The target is the NIF system FeS cluster assembly NifU N-terminal domain-containing protein.

Target sequence: MNDIYQELIMEHARNPRNVGVIRGAKKILAKNPFCGDEAEIYLKIKNNKVIDIKYQIQGCILSRASLSIFSEYIKGKSTSAVSKIKDEDIFKMIGGTPSPSRQKCVLFGCEAIHANLDTWPKKNPSTRLMTRRSQK

Starting nanobody, numbered sequentially along the chain: EVQLQESGGGLVQAGGSLRLSCAASGSSFSTNMMGWYRQAPGKQREVVAVISTDGRPSYVDSVKGRFTISRDNAKNTVYLQMNSLKPEDTAVYYCNVIRLGLYFPKEWGKGTLVTVSS

A model of the two together, with the target as the first chain:
């Protein structure tokens, strides 16, 4: 079983899904400070659904595979459903819980998406602007 | 959409061999990992072998050295050569396209029955 999941990981690392950019979309920056993995993630959200996702990544095999798998998993889901995805759901897709030192490789992209979904722009936000005042 | 047609099953004596075939129709065969799964009576469907887009095979321990997965992208076909068959290999065998985790596909073909008698 481990060899099968290792081949799944290698498939996604070598042939990643959804690599690219979405023109005009908000860029989400994701960083794993422990190993230096970095990603730029672009979401297209319509009617509270993730209708497209693209990303660019520099990272280890595990981080590249995990973001590829996650990007396919969330496409078509509501933003509410994406927000409810737990770390263990993601670990299950890659064949089990990684060692503690490798868990951030798996999770940093998903964590960045989750953090940005809470503040994602609404269709027509009627937010009253708070003007900055000079302080003296 | 992928349509999947498994074939090549049958009744065989223990120690014998069978070759399964899976014809896939649709545009996603050559760009995706493929797998063979099996489901014994009363058991959950389980993966037995996978093959990457560039032909790298992997197997569960119970079939290593006995089963060989291969693919022909020109024919949109994946194969499972099964040698040294054992009664515990008795199951309905299915193929599928693997894009996510191993147990994510929801659409399955009819499968092909392999019965290994002692």
């Amino acid at each position: 079983m481990n060899d099968i999941y290792q081949e799944l990981i290698m498939e996604h690392a070598r042939n990643p899904r959804n690599v690219g950019v979405i023109r005009g979309a908000k860029k989400i920056l994701a960083k794993n400070p422990f190993c230096g993995d970095e990603a730029e993630i672009y979401l297209k959200i319509k009617n509270n659904k993730v209708i497209d996702i693209k990303y660019q990544i520099q990272g280890c095999i595990l981080s590249r595979a995990s973001l590829s798998i996650f990007s396919e998993y969330i496409k078509g889901k509501s933003t509410s459903a994406v927000s409810k995805i737990k770390d263990e759901d993601i670990f299950k897709m890659i064949g089990g819980t990684p060692s503690p030192s490798r868990q951030k490789c798996v999770l940093f992209g998903c964590e960045a998406i989750h953090a940005n979904l809470d503040t994602w722009p609404k269709k027509n936000p009627s937010t009253r602007l708070m003007t900055r005042r000079s302080q003296k | 959409e992928v349509q999947l047609q498994e074939s090549g099953g049958g009744l065989v004596q223990a120690g014998g061999s069978l070759r399964l075939s899976c014809a896939a129709s649709g545009s996603s065969f050559s760009t995706n990992m493929m797998g063979w799964y099996r489901q014994a009576p009363g058991k959950q469907r389980e993966v037995v072998a996978v093959i990457s887009t560039d032909g790298r095979p992997s197997y569960v321990d119970s079939v290593k050295g006995r089963f060989t997965i291969s693919r022909d992208n020109a024919k949109n076909t994946v194969y499972l050569q099964m040698n040294s068959l054992k009664p515990e290999d008795t199951a309905v065998y299915y193929c599928n396209v693997i894009r996510l985790g191993l147990y994510f596909p929801k659409e399955w073909g009819k499968g092909t029955l392999v019965t290994v008698s002692s």

All structures and binding effects here are a model's predictions, plausible guesses rather than measurements.

What happens with S52T in the nanobody's CDR2? The swap is predicted to impair binding. Serine only grazes the target's E7 and E11, while threonine rests against E7, and the binder's R56 loses its packing with target R14. The extra methyl group may crowd this spot, so the starting sequence remains the working design.

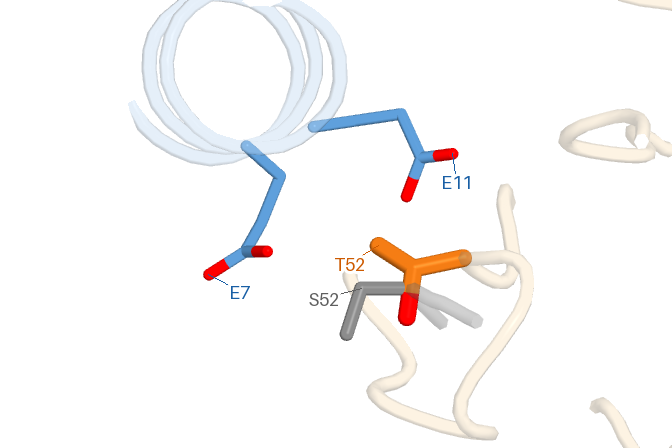
S52T beside target E7 and E11, with the old side chain gray, the new one orange and target residues blue. Here and below, any dashes link polar atoms that lie close in one sampled model; the text follows the consensus of the predictions, so the two can differ.

How about T53E and S58A in CDR2, with G101Y in CDR3? Together they are predicted to impair binding severely, and the model cannot place the binder reliably. T53 had hydrogen-bonded to target E11 and N15, S58 lay against I4, and G101 skimmed L8 and M93. A glutamate facing E11 could be repelled, but no swap can be singled out.

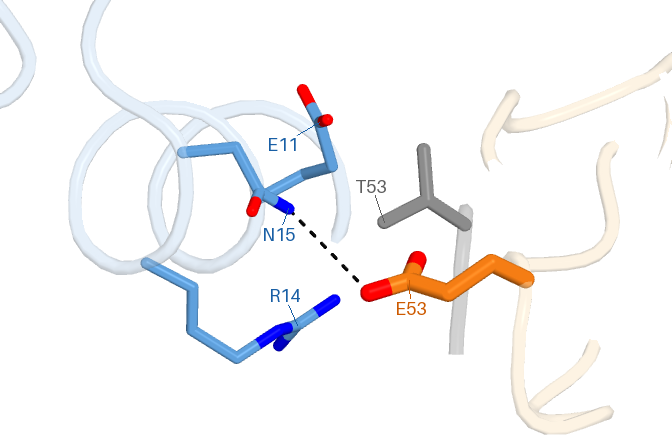
T53E with target E11, R14 and N15.

Does F104I in CDR3 matter? Predicted binding is about the same. Phenylalanine leans on target Y73 and isoleucine finds no lasting contact, so that ring contact seems dispensable here. F104 stays.

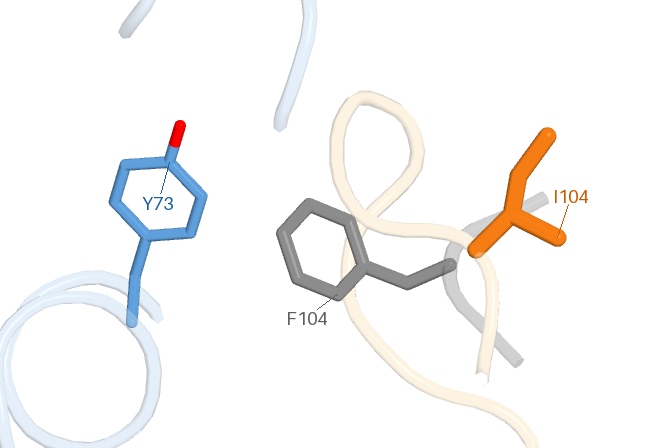
F104I with target Y73.

What does T53P do? It is predicted to destabilize the complex. Proline still touches target E11, but with neither a hydroxyl nor a backbone NH, it gives up threonine's hydrogen bonds to E11 and N15. A new bond from binder S58 to the backbone of target D3 apparently cannot compensate.

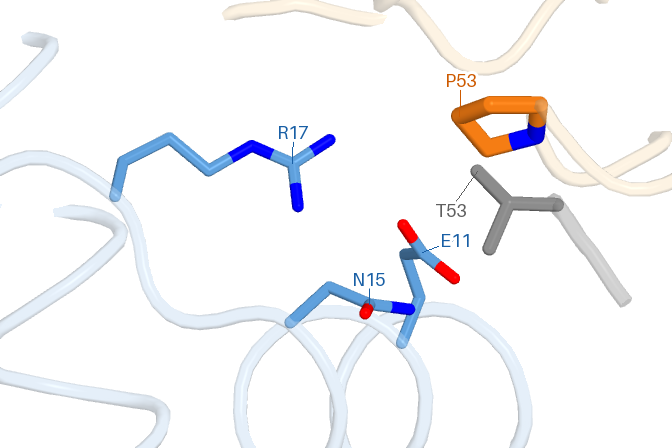
T53P with target E11, N15 and R17.

What if CDR2 takes S52D, R56E and Y59W together? This variant is predicted to bind far more weakly, with no dependable placement. S52 and Y59 had only light contacts, while R56 formed a salt bridge with target E7. Adding acids near E7 and E11 may cause repulsion, though the trial cannot separate the swaps.

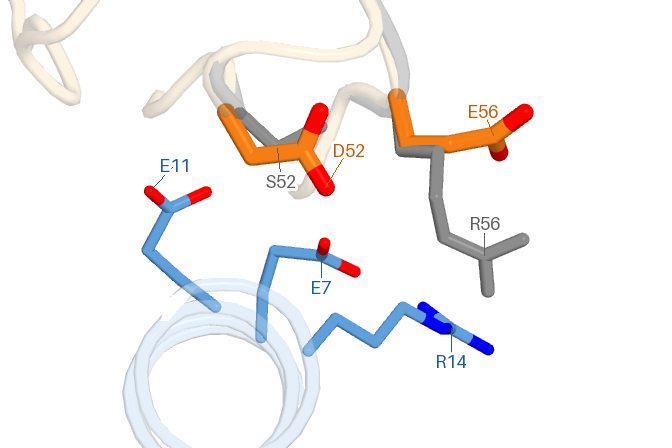
R56E and S52D, overlaid on the earlier pose, with target E7, E11 and R14.

And L102Q in CDR3? The swap is predicted to impair binding sharply, leaving the pose uncertain. Leucine had nestled against I4 and Y5 on a target helix, a greasy surface that probably suits a polar amide poorly.

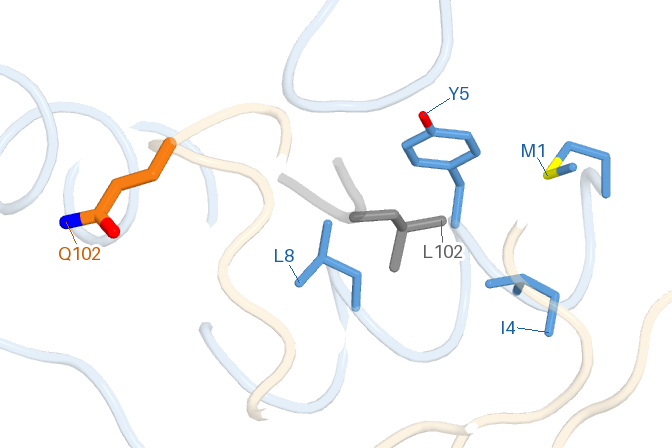
L102Q, overlaid on the earlier pose, with target M1, I4, Y5 and L8.

What comes of T31R in CDR1, with T53S and D54E in CDR2? The trio is predicted to improve binding and becomes the working design. R31 makes a backbone hydrogen bond with target R17, which threonine only brushed. S53 keeps the hydrogen bonds to E11 and N15, and E54 just reaches R14 and N15, where aspartate had no steady partner. The binder's D61 also no longer sits near the like-charged target D3. Which swap deserves the credit is unresolved.

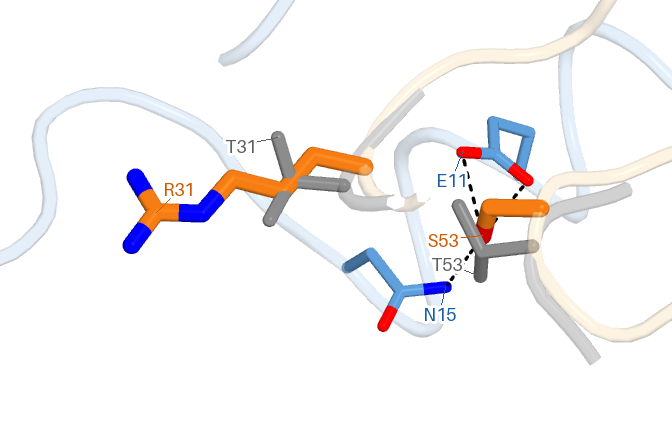
T53S and T31R with target E11 and N15.

How does Y103L in CDR3 fare? It is predicted to stabilize the complex and is carried forward. Tyrosine hardly met target M1 and Y5, whereas leucine settles against I4 and Y5, plausibly a better hydrophobic fit. Other contacts shift too: binder S58 gains a hydrogen bond to E7 and L102 meets Y73, while R99 loses its backbone bond to H12 and L100 loosens from E72 and Y73.

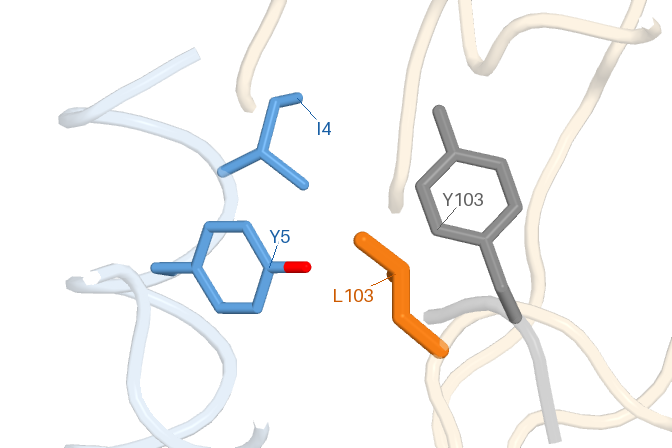
Y103L with target I4 and Y5, the old binder overlaid on the new pose.

What about S53V? Much weaker binding is predicted. Valine only brushes target E11, and serine's hydrogen bonds to E11 and N15 vanish, as do those from binder R31 to R17 and S58 to E7. Valine is shaped much like the original threonine, which suggests the hydroxyl is what counts.

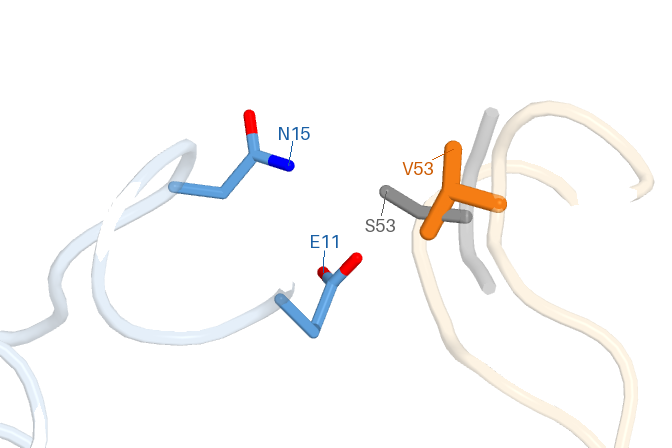
S53V with target E11 and N15.

Where does combining N32K in CDR1 with L100M and L102E in CDR3 lead? The set is predicted to destabilize the complex greatly, and no trustworthy pose emerges. N32 had hydrogen-bonded to target R17, L100 lightly touched E72 and Y73, and L102 lay against Y73. Lysine beside R17 and a charge replacing L102 are both plausible culprits, but neither is isolated.

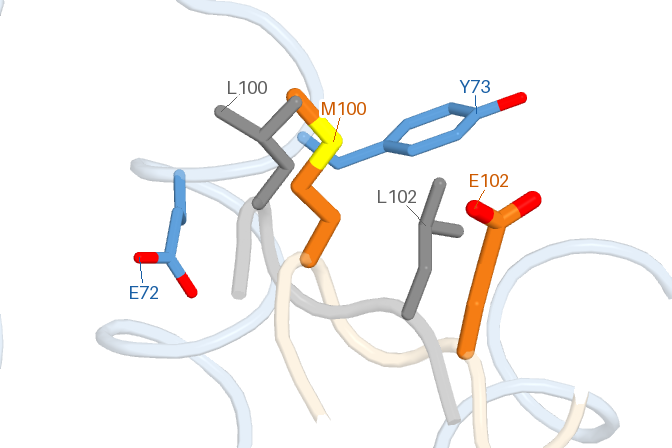
L100M and L102E with target E72 and Y73.

What does S53N bring? It is predicted to impair binding heavily, and the model finds no convincing arrangement. Asparagine can form hydrogen bonds, but its longer amide presumably cannot reproduce serine's geometry with target E11 and N15. Polarity alone seems insufficient.

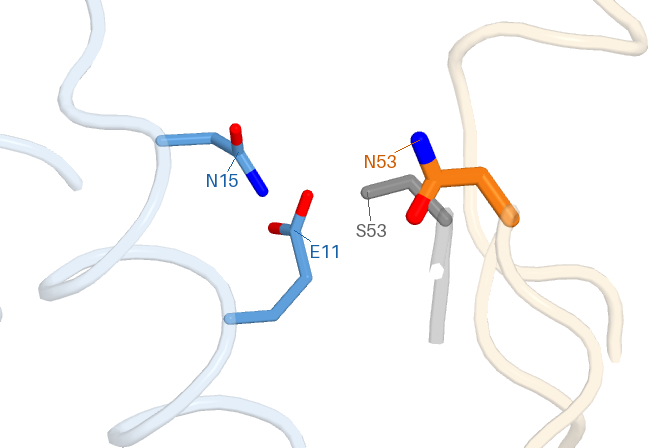
S53N with target E11 and N15.

What happens with L100G? The nanobody is predicted to bind much more tightly, and this becomes the working design. Leucine was only skimming target E72 and Y73. Glycine makes a backbone hydrogen bond with H12, and its CDR3 neighbors gain backbone bonds too, I98 with R17 and R99 with H12 and R17. Losing the side chain probably lets the loop lie closer to the target, outweighing the lost contacts of binder R31 with R17, S58 with E7 and L102 with Y73.

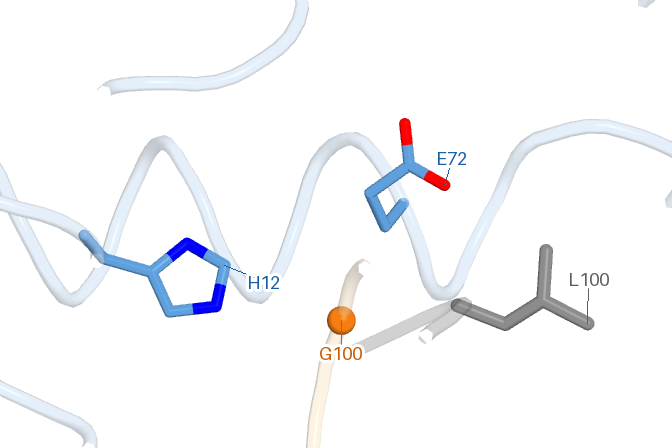
L100G with target H12 and E72.

What does R56E do alone? Predicted binding hardly changes, and R56 stays. Arginine forms a salt bridge with target E7 but also sits near the positive R14, while glutamate merely grazes E7. Arginine's attraction and repulsion may roughly cancel.

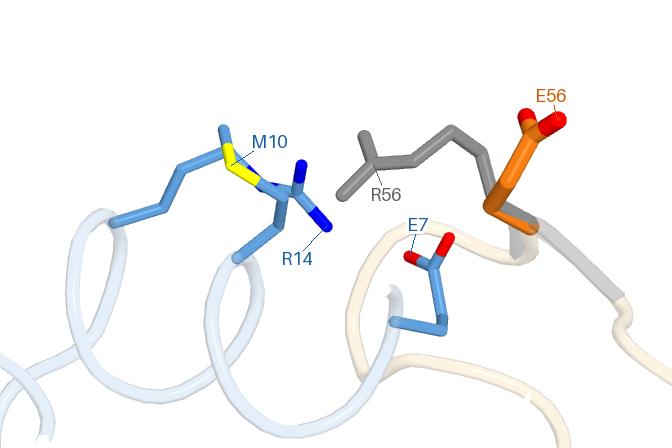
R56E with target E7, M10 and R14.

How about G100Y? The swap is predicted to destabilize the complex substantially. Tyrosine lies against target I69, E72 and Y73, but glycine's backbone bond to H12 is gone, along with those from binder I98 and R99 to R17. Although R31 regains its bond to R17, the bulky ring seems to cost more than its packing earns.

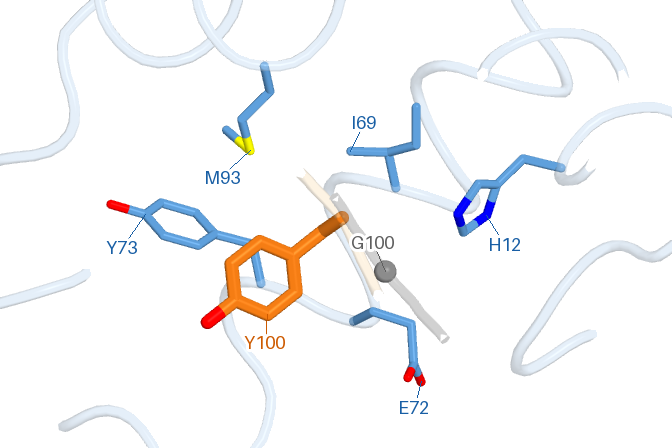
G100Y with target H12, I69, E72, Y73 and M93.

What follows from L102P? The variant is predicted to bind far more weakly. Leucine in the working design covers target I4, Y5 and L8, whereas proline touches Y73 instead. Binder I98 and R99 also lose their backbone bonds to R17, despite some new contacts elsewhere. Proline likely both uncovers the hydrophobic patch and reshapes the loop.

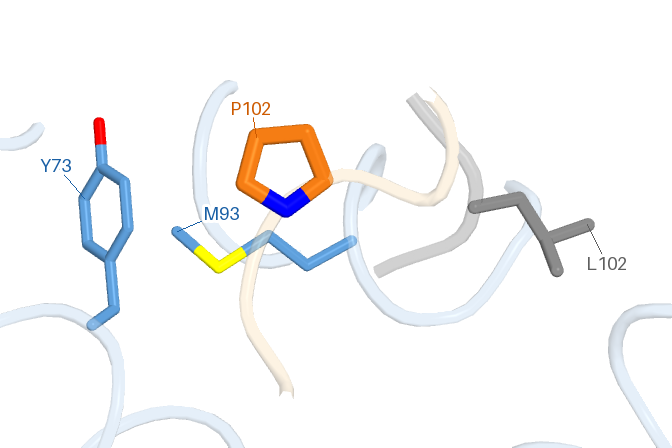
L102P with target Y73 and M93, the old binder overlaid on the new pose.

Does R56N make a difference? Binding is predicted to be much the same, so it is not adopted. Asparagine gives up the salt bridge and only lightly touches target E7 and R14. With positive, negative and neutral residues faring alike, this position appears tolerant.

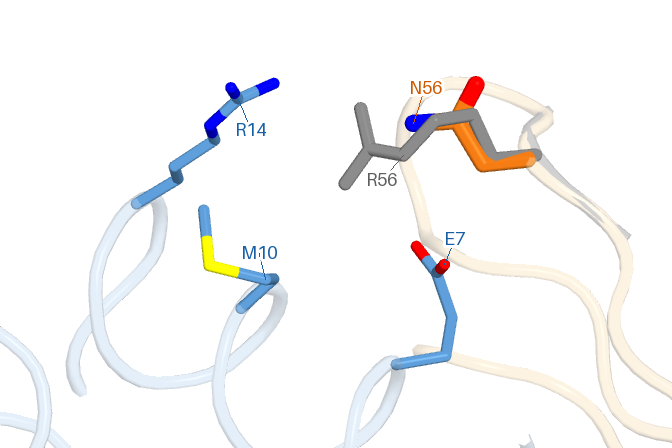
R56N with target E7, M10 and R14.

And N32G? The swap is predicted to leave binding essentially unchanged and is not kept. In the working design, N32 only grazes target E11 and R17, so glycine, with no steady contact, has little to lose. Binder E54 trades its salt bridge with R14 for a hydrogen bond to N15 and sits nearer the like-charged E11.

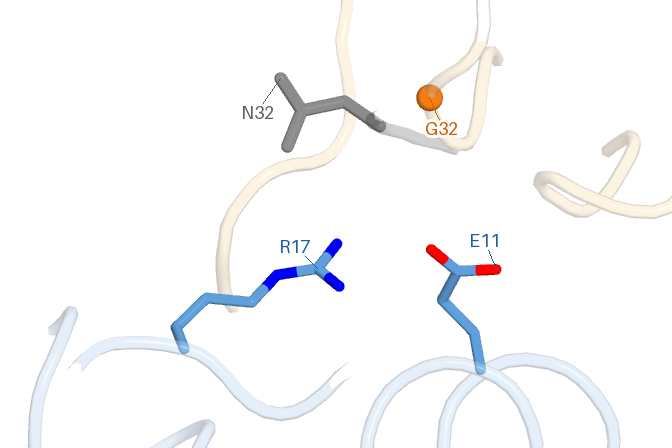
N32G with target E11 and R17.

The best design overall carries T31R, T53S, D54E, L100G and Y103L. It is predicted to bind far more tightly than the starting nanobody, with a confidently modelled interface.

Final sequence: EVQLQESGGGLVQAGGSLRLSCAASGSSFSRNMMGWYRQAPGKQREVVAVISSEGRPSYVDSVKGRFTISRDNAKNTVYLQMNSLKPEDTAVYYCNVIRGGLLFPKEWGKGTLVTVSS

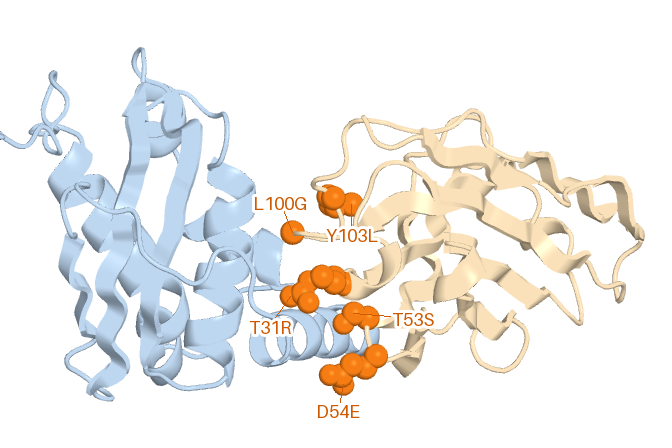
The final complex, with the target pale blue, the binder pale orange and side chains that differ from the start as orange spheres.

For this target, the predictions favor hydrophobic cover for I4, Y5 and L8, supplied by binder L102 with help from M33, V47 and V50. Leucine is also preferred to tyrosine at binder position 103. Target E11 calls for a small hydroxyl side chain at binder position 53, serine or threonine. Glycine is favored at 100, apparently letting the CDR3 backbone from 98 to 100 hydrogen-bond with target H12 and R17. Salt bridges from binder E54 to R14, K64 to D3 and R99 to E72 complete the modelled interface, though their individual worth is not isolated.

The predictions argue against proline, valine or asparagine at binder position 53, glutamine or proline at 102, bulky side chains at 100 and threonine at 52. Positions 32, 56 and 104 look more forgiving, at least for the single swaps tried.